# Engineering an antibody Fv against an archaeal transcriptional repressor

The target is a transcriptional repressor from Methanomassiliicoccales, or possibly one domain of it. The site spans its N-terminal loop, the following helix, and nearby loops further along the chain.

Target sequence: MNGKATRWTKQLKVIVDTIYESTNPMTADEVYHHAKEKLPNISLGTVYRNLNKLLAEGLISETNNNGVSLFFRHPFPNSTFECSRCHRLTSIPLDLNVLEMSRKIGMKIEKYSLHVVGTCKECESKCT

Starting Fv: VH: QVQLVQSGAELKKPGSSVKVSCKASGYIFLGYMMNWVKQAPGQGLEWIGRINPSQGKTHYNQDFKDKATLTVDKSTNTAYMELSSLRSEDTAVYYCARLNIFYLPDWGQGTLVTVSS VL: DIQMTQSPSTLSASVGDRVTITCKASENIDEFLSWYQQKPGKAPKLLIYGADTLQTGVPSRFSGSGSGTDFTLTISSLQPDDFATYYCGQNVEVPLTFGQGTKVEVK

Heavy-chain residues carry the prefix H:, light-chain residues carry L:, and target residues have none. Numbering is sequential along each chain. All structures and binding outcomes here are computed rather than measured. Each step is made on, and compared with, the working design, meaning the best so far.

## Step 1: H:I101V

H:I101V is predicted to leave the stability of the complex essentially unchanged. In CDR-H3, isoleucine rests against W8, V16 and Y20. Valine, one carbon shorter, loses V16 but keeps both aromatic partners, which apparently suffices. The starting Fv remains the working design.

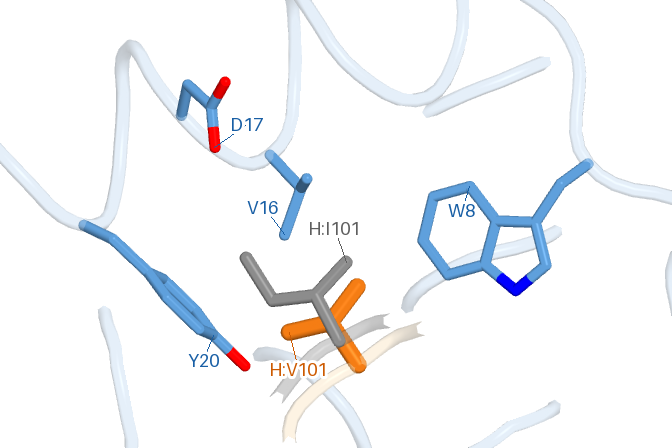
H:I101V beside W8, V16, D17 and Y20, with the old side chain gray, the new one orange and target residues blue. Dashes in these pictures mark polar contacts in a single prediction; the discussion ignores those that don't recur across predictions.

## Step 2: H:R50T/H:N52A/H:F102V

Together, H:R50T/H:N52A/H:F102V are predicted to destabilize the complex. In CDR-H2, H:R50 only grazes A5 and E57, while H:N52 hydrogen-bonds to the G58 backbone. Neither replacement holds a lasting contact. In CDR-H3, H:V102 keeps K13 and adds W8. The lost hydrogen bond may outweigh that gain, and the set is dropped.

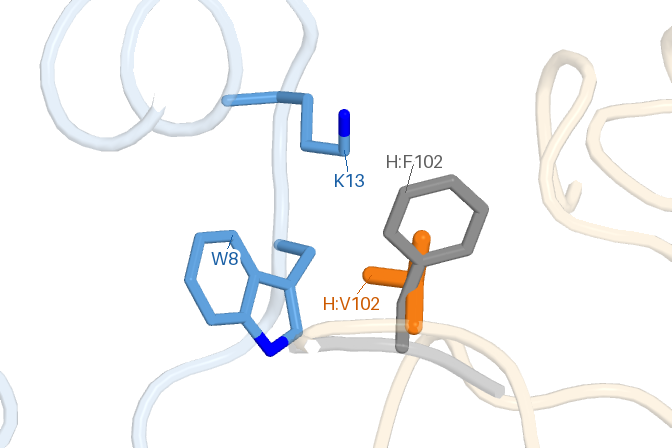
H:F102V with W8 and K13.

## Step 3: H:F102V

Alone, H:F102V is predicted to stabilize the complex. Phenylalanine lies against K13, whereas valine meets both K13 and W8, and neighboring H:I101 now reaches K13 too. The smaller side chain probably lets CDR-H3 settle more snugly against the target. This becomes the working design, and it places the penalty in step 2 with one or both CDR-H2 substitutions.

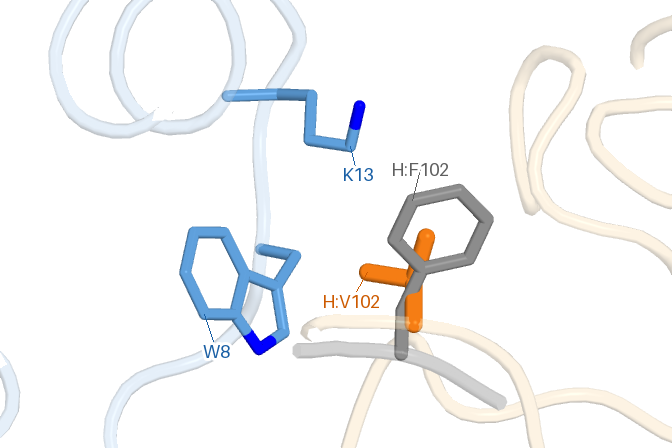
H:F102V alongside W8 and K13.

## Step 4: H:L30M/H:Y32W/L:E93V

The combination H:L30M/H:Y32W/L:E93V is predicted to destabilize the complex. In CDR-H1, methionine shifts position 30 from P75 to H74, and tryptophan adds contact with Y20 but loses the tyrosine's hydrogen bond to R73. In CDR-L3, valine still touches R7 but cannot form the glutamate's salt bridge. Losing polar partners for these arginines is a plausible cause. The variant is discarded.

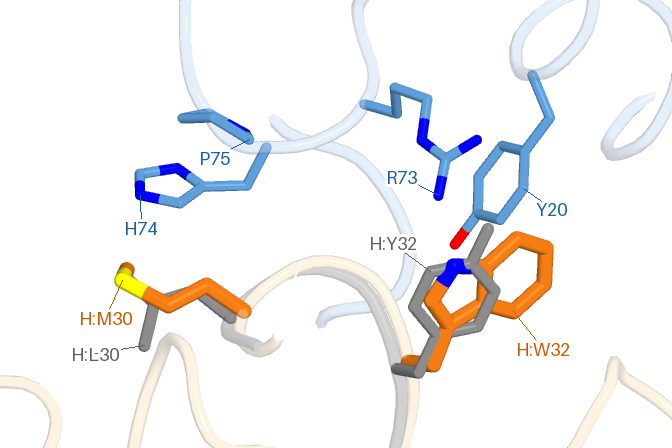
H:Y32W and H:L30M near Y20, R73, H74 and P75.

## Step 5: H:L30F/L:V92F/L:E93I

H:L30F/L:V92F/L:E93I is predicted to destabilize the complex severely, and no reliable binding geometry emerges. In the working design, H:L30 touches P75, L:V92 lies against R7 and shares a backbone hydrogen bond with W8, and L:E93 pairs with R7. The new rings may crowd the interface, and isoleucine removes the charge pairing. None is kept.

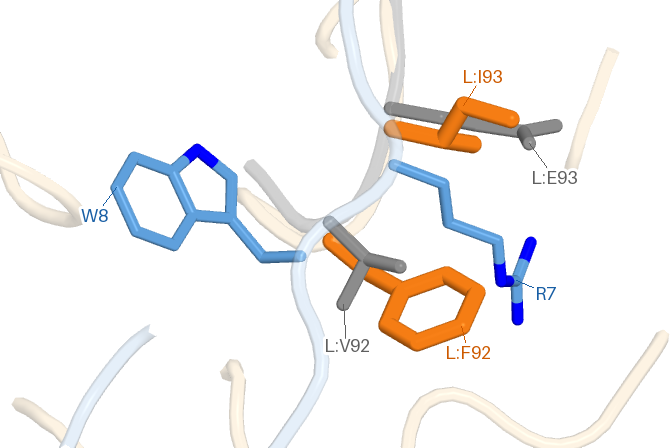
L:V92F and L:E93I near R7 and W8, with the variant overlaid on the earlier design's pose.

## Step 6: H:L30F/H:S54D/H:I101G

With H:L30F/H:S54D/H:I101G, the complex is predicted to be strongly destabilized, and the Fv cannot be placed with confidence. Glycine removes the side chain that meets W8, K13, V16 and Y20, and aspartate adds charge where H:S54 touches H74. H:L30F recurs from step 5, making it suspect, but it is never tested alone. The working design stands.

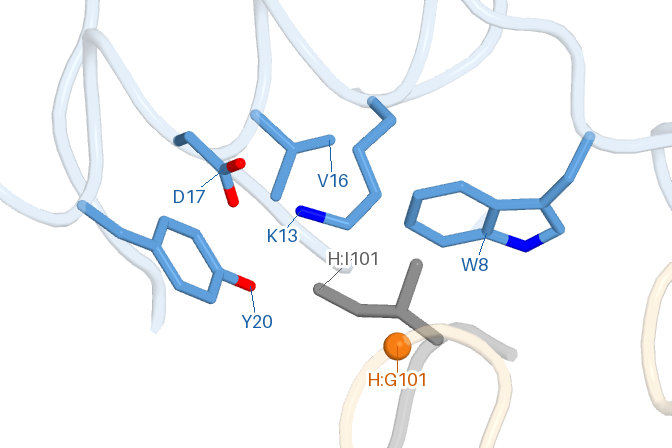
H:I101G with W8, K13, V16, D17 and Y20.

## Step 7: H:Y32R/L:D30S/L:N91F

H:Y32R/L:D30S/L:N91F is predicted to destabilize the complex. H:R32 touches Y20, but replaces the hydrogen bond to R73 with a nearby positive charge that probably repels it. L:D30S removes a faint contact with K10, and light-chain position 91 only brushes W8 before and after. These substitutions are set aside.

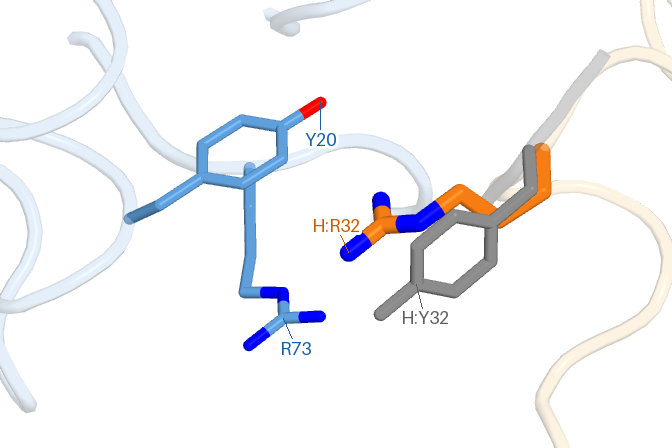
H:Y32R beside Y20 and R73.

## Step 8: H:I101V

Repeated with H:V102 in place, H:I101V is predicted to be neutral. Valine keeps W8, K13 and Y20 and again gives up V16, which suggests that this contact contributes little. The working design retains isoleucine.

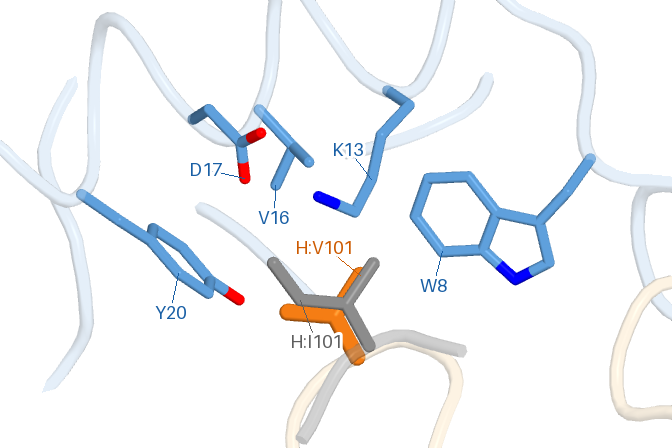
H:I101V among W8, K13, V16, D17 and Y20.

## Step 9: H:I101H

H:I101H makes no appreciable difference to predicted stability. Histidine loses K13, keeps W8, V16 and Y20, and gains a backbone hydrogen bond with W8. Elsewhere, H:G31 and H:Y32 engage Y20, and H:S54 hydrogen-bonds to the G58 backbone. The cost of burying polar groups may offset these gains. Histidine is not adopted.

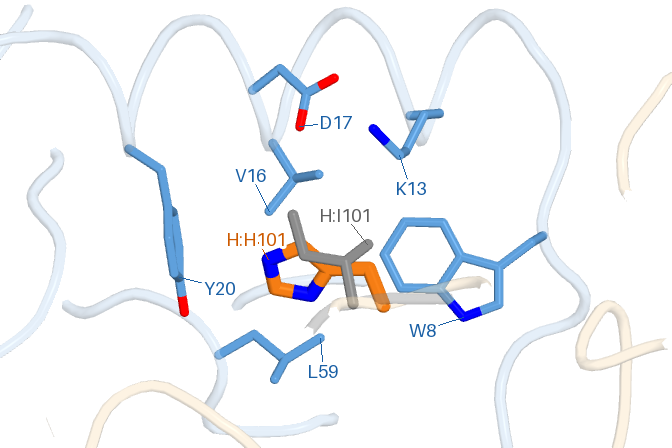
H:I101H with W8, K13, V16, D17, Y20 and L59.

## Step 10: L:F32D

The single substitution L:F32D is predicted to destabilize the complex greatly, leaving no dependable binding mode. This CDR-L1 phenylalanine lies against T9 and K13. An acid might seem to suit a nearby lysine, but lysine also has a long hydrocarbon stem, and the ring's nonpolar surface appears to matter more. Phenylalanine stays.

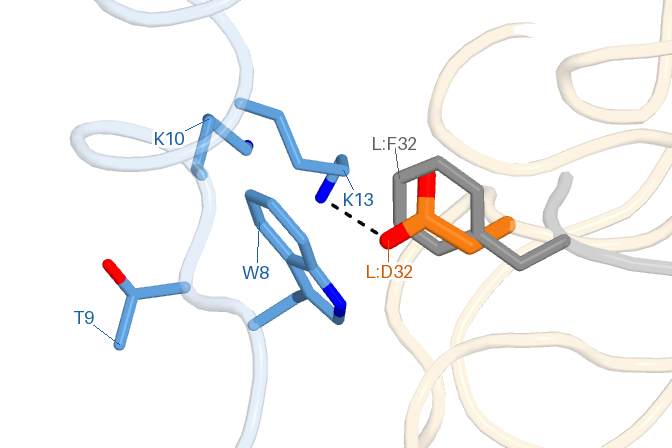
L:F32D near W8, T9, K10 and K13.

## Step 11: H:L30T/H:I101V/L:E93D

Predicted stability holds roughly level with H:L30T/H:I101V/L:E93D. Threonine trades firm contact with P75 for a glancing touch on H74 and P75, and H:V101 again loses only V16. Aspartate, though shorter than glutamate, preserves the R7 salt bridge. The working design is unchanged.

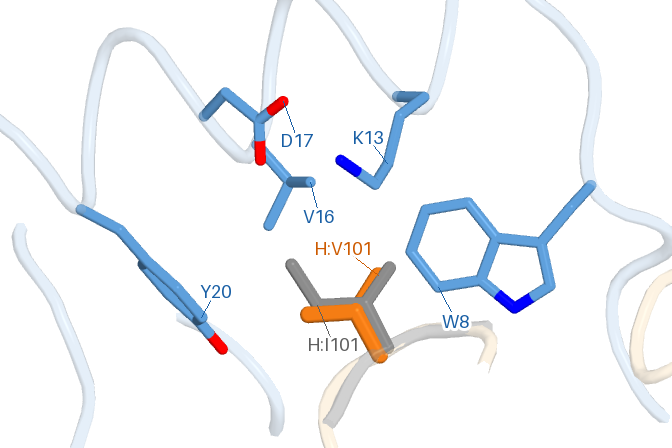
H:I101V next to W8, K13, V16, D17 and Y20.

## Step 12: H:G31N/H:Y32K/L:F32V

H:G31N/H:Y32K/L:F32V is predicted to destabilize the complex sharply, with no trustworthy docked structure. In the working design, both the H:G31 backbone and H:Y32 hydrogen-bond to R73. Asparagine may constrain the loop, lysine brings like charge toward R73, and valine removes the ring covering T9 and K13. Their shares cannot be separated, and all are dropped.

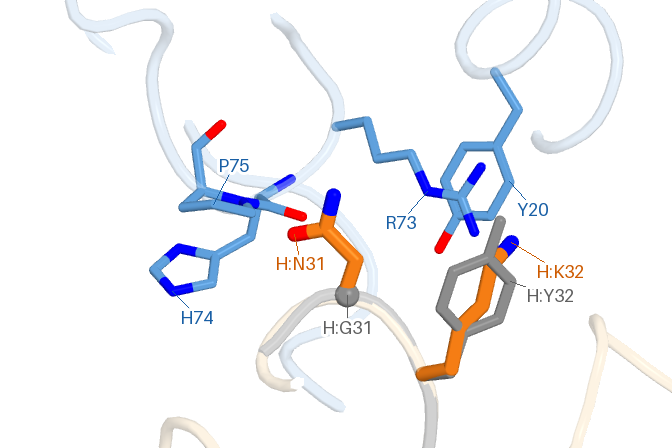
H:G31N and H:Y32K near Y20, R73, H74 and P75, with the variant overlaid on the earlier design's pose.

## Step 13: H:S54K/L:N91Y/L:V92Q

For H:S54K/L:N91Y/L:V92Q, the prediction is a large destabilization. H:K54 adds a hydrogen bond to H74, L:Q92 adds hydrogen bonds to R7 and the W8 backbone, and L:Y91, like the asparagine, only skims W8. However, H:Y32 loses its bond to R73, and H:I101 loses K13. The longer side chains may shift the whole Fv, though the contacts do not fully explain so large a penalty. The variant is rejected.

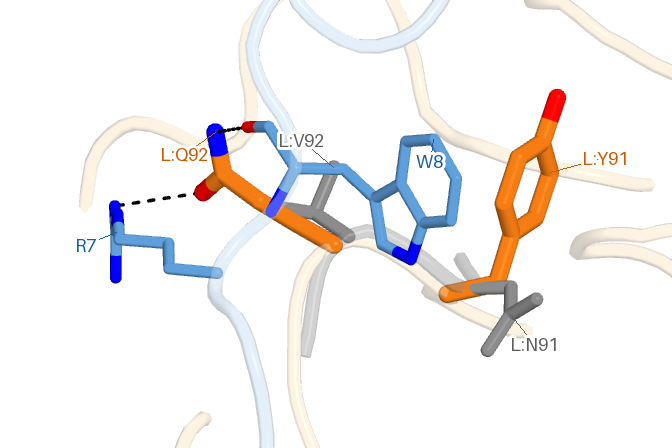
L:V92Q and L:N91Y beside R7 and W8.

## Step 14: H:I101V/L:E93D

The pair H:I101V/L:E93D is predicted to leave stability about where it is. Valine retains W8, K13 and Y20, and aspartate retains the R7 salt bridge. The match with step 11 suggests that H:L30T has little effect there. The pair is not carried forward.

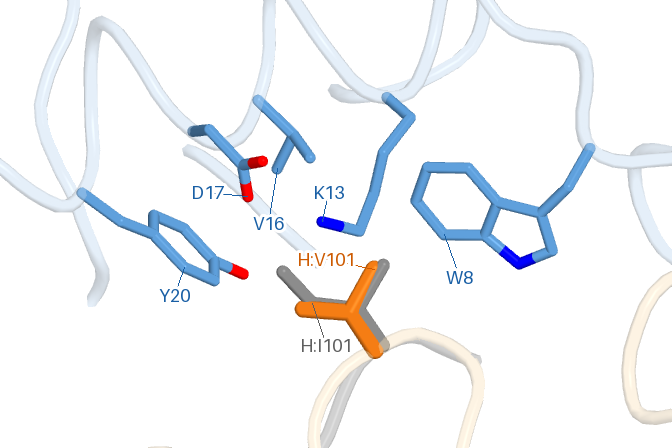
H:I101V with W8, K13, V16, D17 and Y20.

## Step 15: H:Q55I/H:N100D/L:E93D

H:Q55I/H:N100D/L:E93D is predicted to stabilize the complex. In CDR-H2, H:I55 lightly touches A56 as well as the glutamine's partners, E57 and G58. CDR-H3 position 100 has no persistent target contact before or after, and L:D93 keeps the R7 salt bridge. These small changes do not explain the gain. Since L:E93D appears in neutral variants, one or both heavy-chain substitutions may be responsible. All three enter the working design.

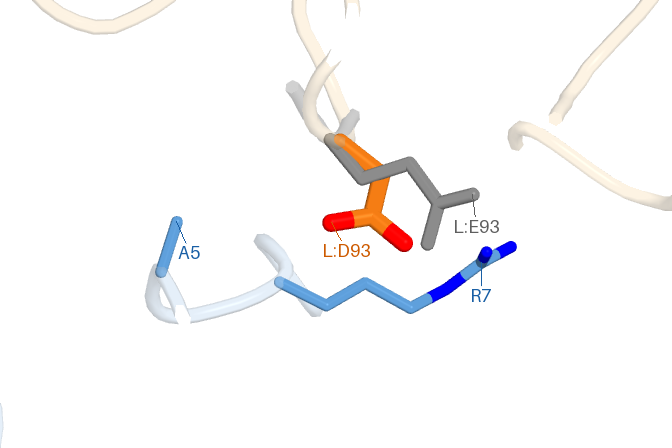
L:E93D near A5 and R7.

## Step 16: H:S54L/H:I101V

Adding H:S54L/H:I101V is predicted to stabilize the complex. Leucine offers H74 more nonpolar surface than serine, and H:L30 now meets H74 too. H:V101 gives up V16, and L:F32 loses a contact with K10. The earlier neutrality of H:I101V points toward H:S54L, although leucine is not tested alone. Both are kept.

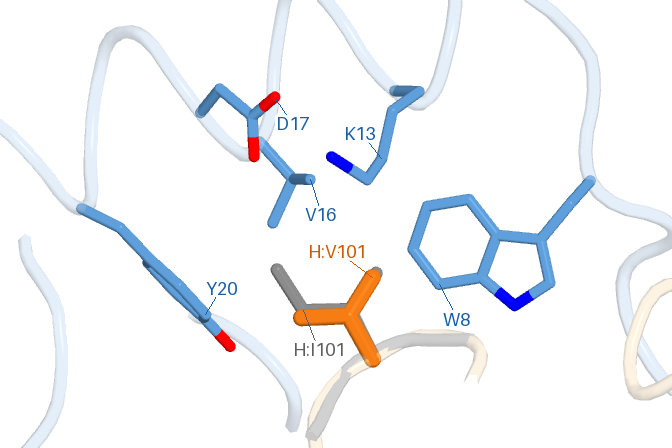
H:I101V amid W8, K13, V16, D17 and Y20.

## The final design

The best design overall carries H:S54L/H:Q55I/H:N100D/H:I101V/H:F102V/L:E93D. Its interface is modelled with confidence, and its complex is predicted to be far more stable than the starting one.

Final Fv: VH: QVQLVQSGAELKKPGSSVKVSCKASGYIFLGYMMNWVKQAPGQGLEWIGRINPLIGKTHYNQDFKDKATLTVDKSTNTAYMELSSLRSEDTAVYYCARLDVVYLPDWGQGTLVTVSS VL: DIQMTQSPSTLSASVGDRVTITCKASENIDEFLSWYQQKPGKAPKLLIYGADTLQTGVPSRFSGSGSGTDFTLTISSLQPDDFATYYCGQNVDVPLTFGQGTKVEVK

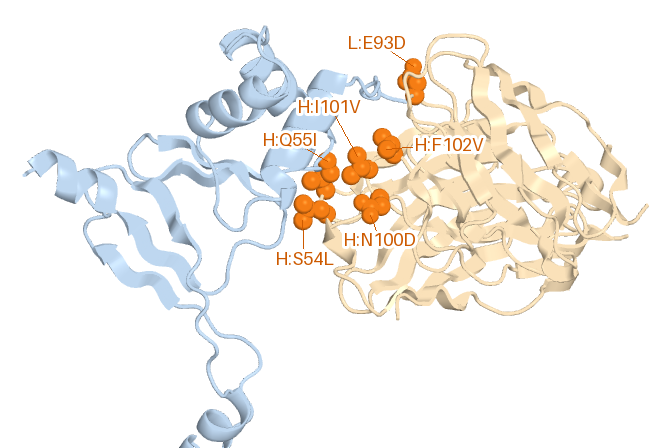
The final complex, with the target pale blue, the binder pale orange and side chains that differ from the start as orange spheres.

## What this target wants from a binder

The predictions favor compact nonpolar side chains against W8, K13 and Y20. Valine outperforms phenylalanine at H:102, while H:101 accepts isoleucine, valine or histidine. The ring of L:F32 is favored over T9 and K13, where aspartate is very costly.

The target's arginines appear to need polar partners: tyrosine at H:32 for R73, and either acid at L:93 for R7. The best design also keeps H:N52 bonded to the G58 backbone and the L:V92 backbone bonded to W8. It places leucine at H:54 against H74, isoleucine at H:55 against E57 and G58, and aspartate at H:100, although these are supported only in combination.

With the same caveat, the predictions disfavor positive charge beside R73, a nonpolar residue at L:93, glycine at H:101, phenylalanine at H:30, and larger side chains at L:91 and L:92. Extra hydrogen bonds alone bring no assured gain in predicted stability, particularly when established contacts are lost.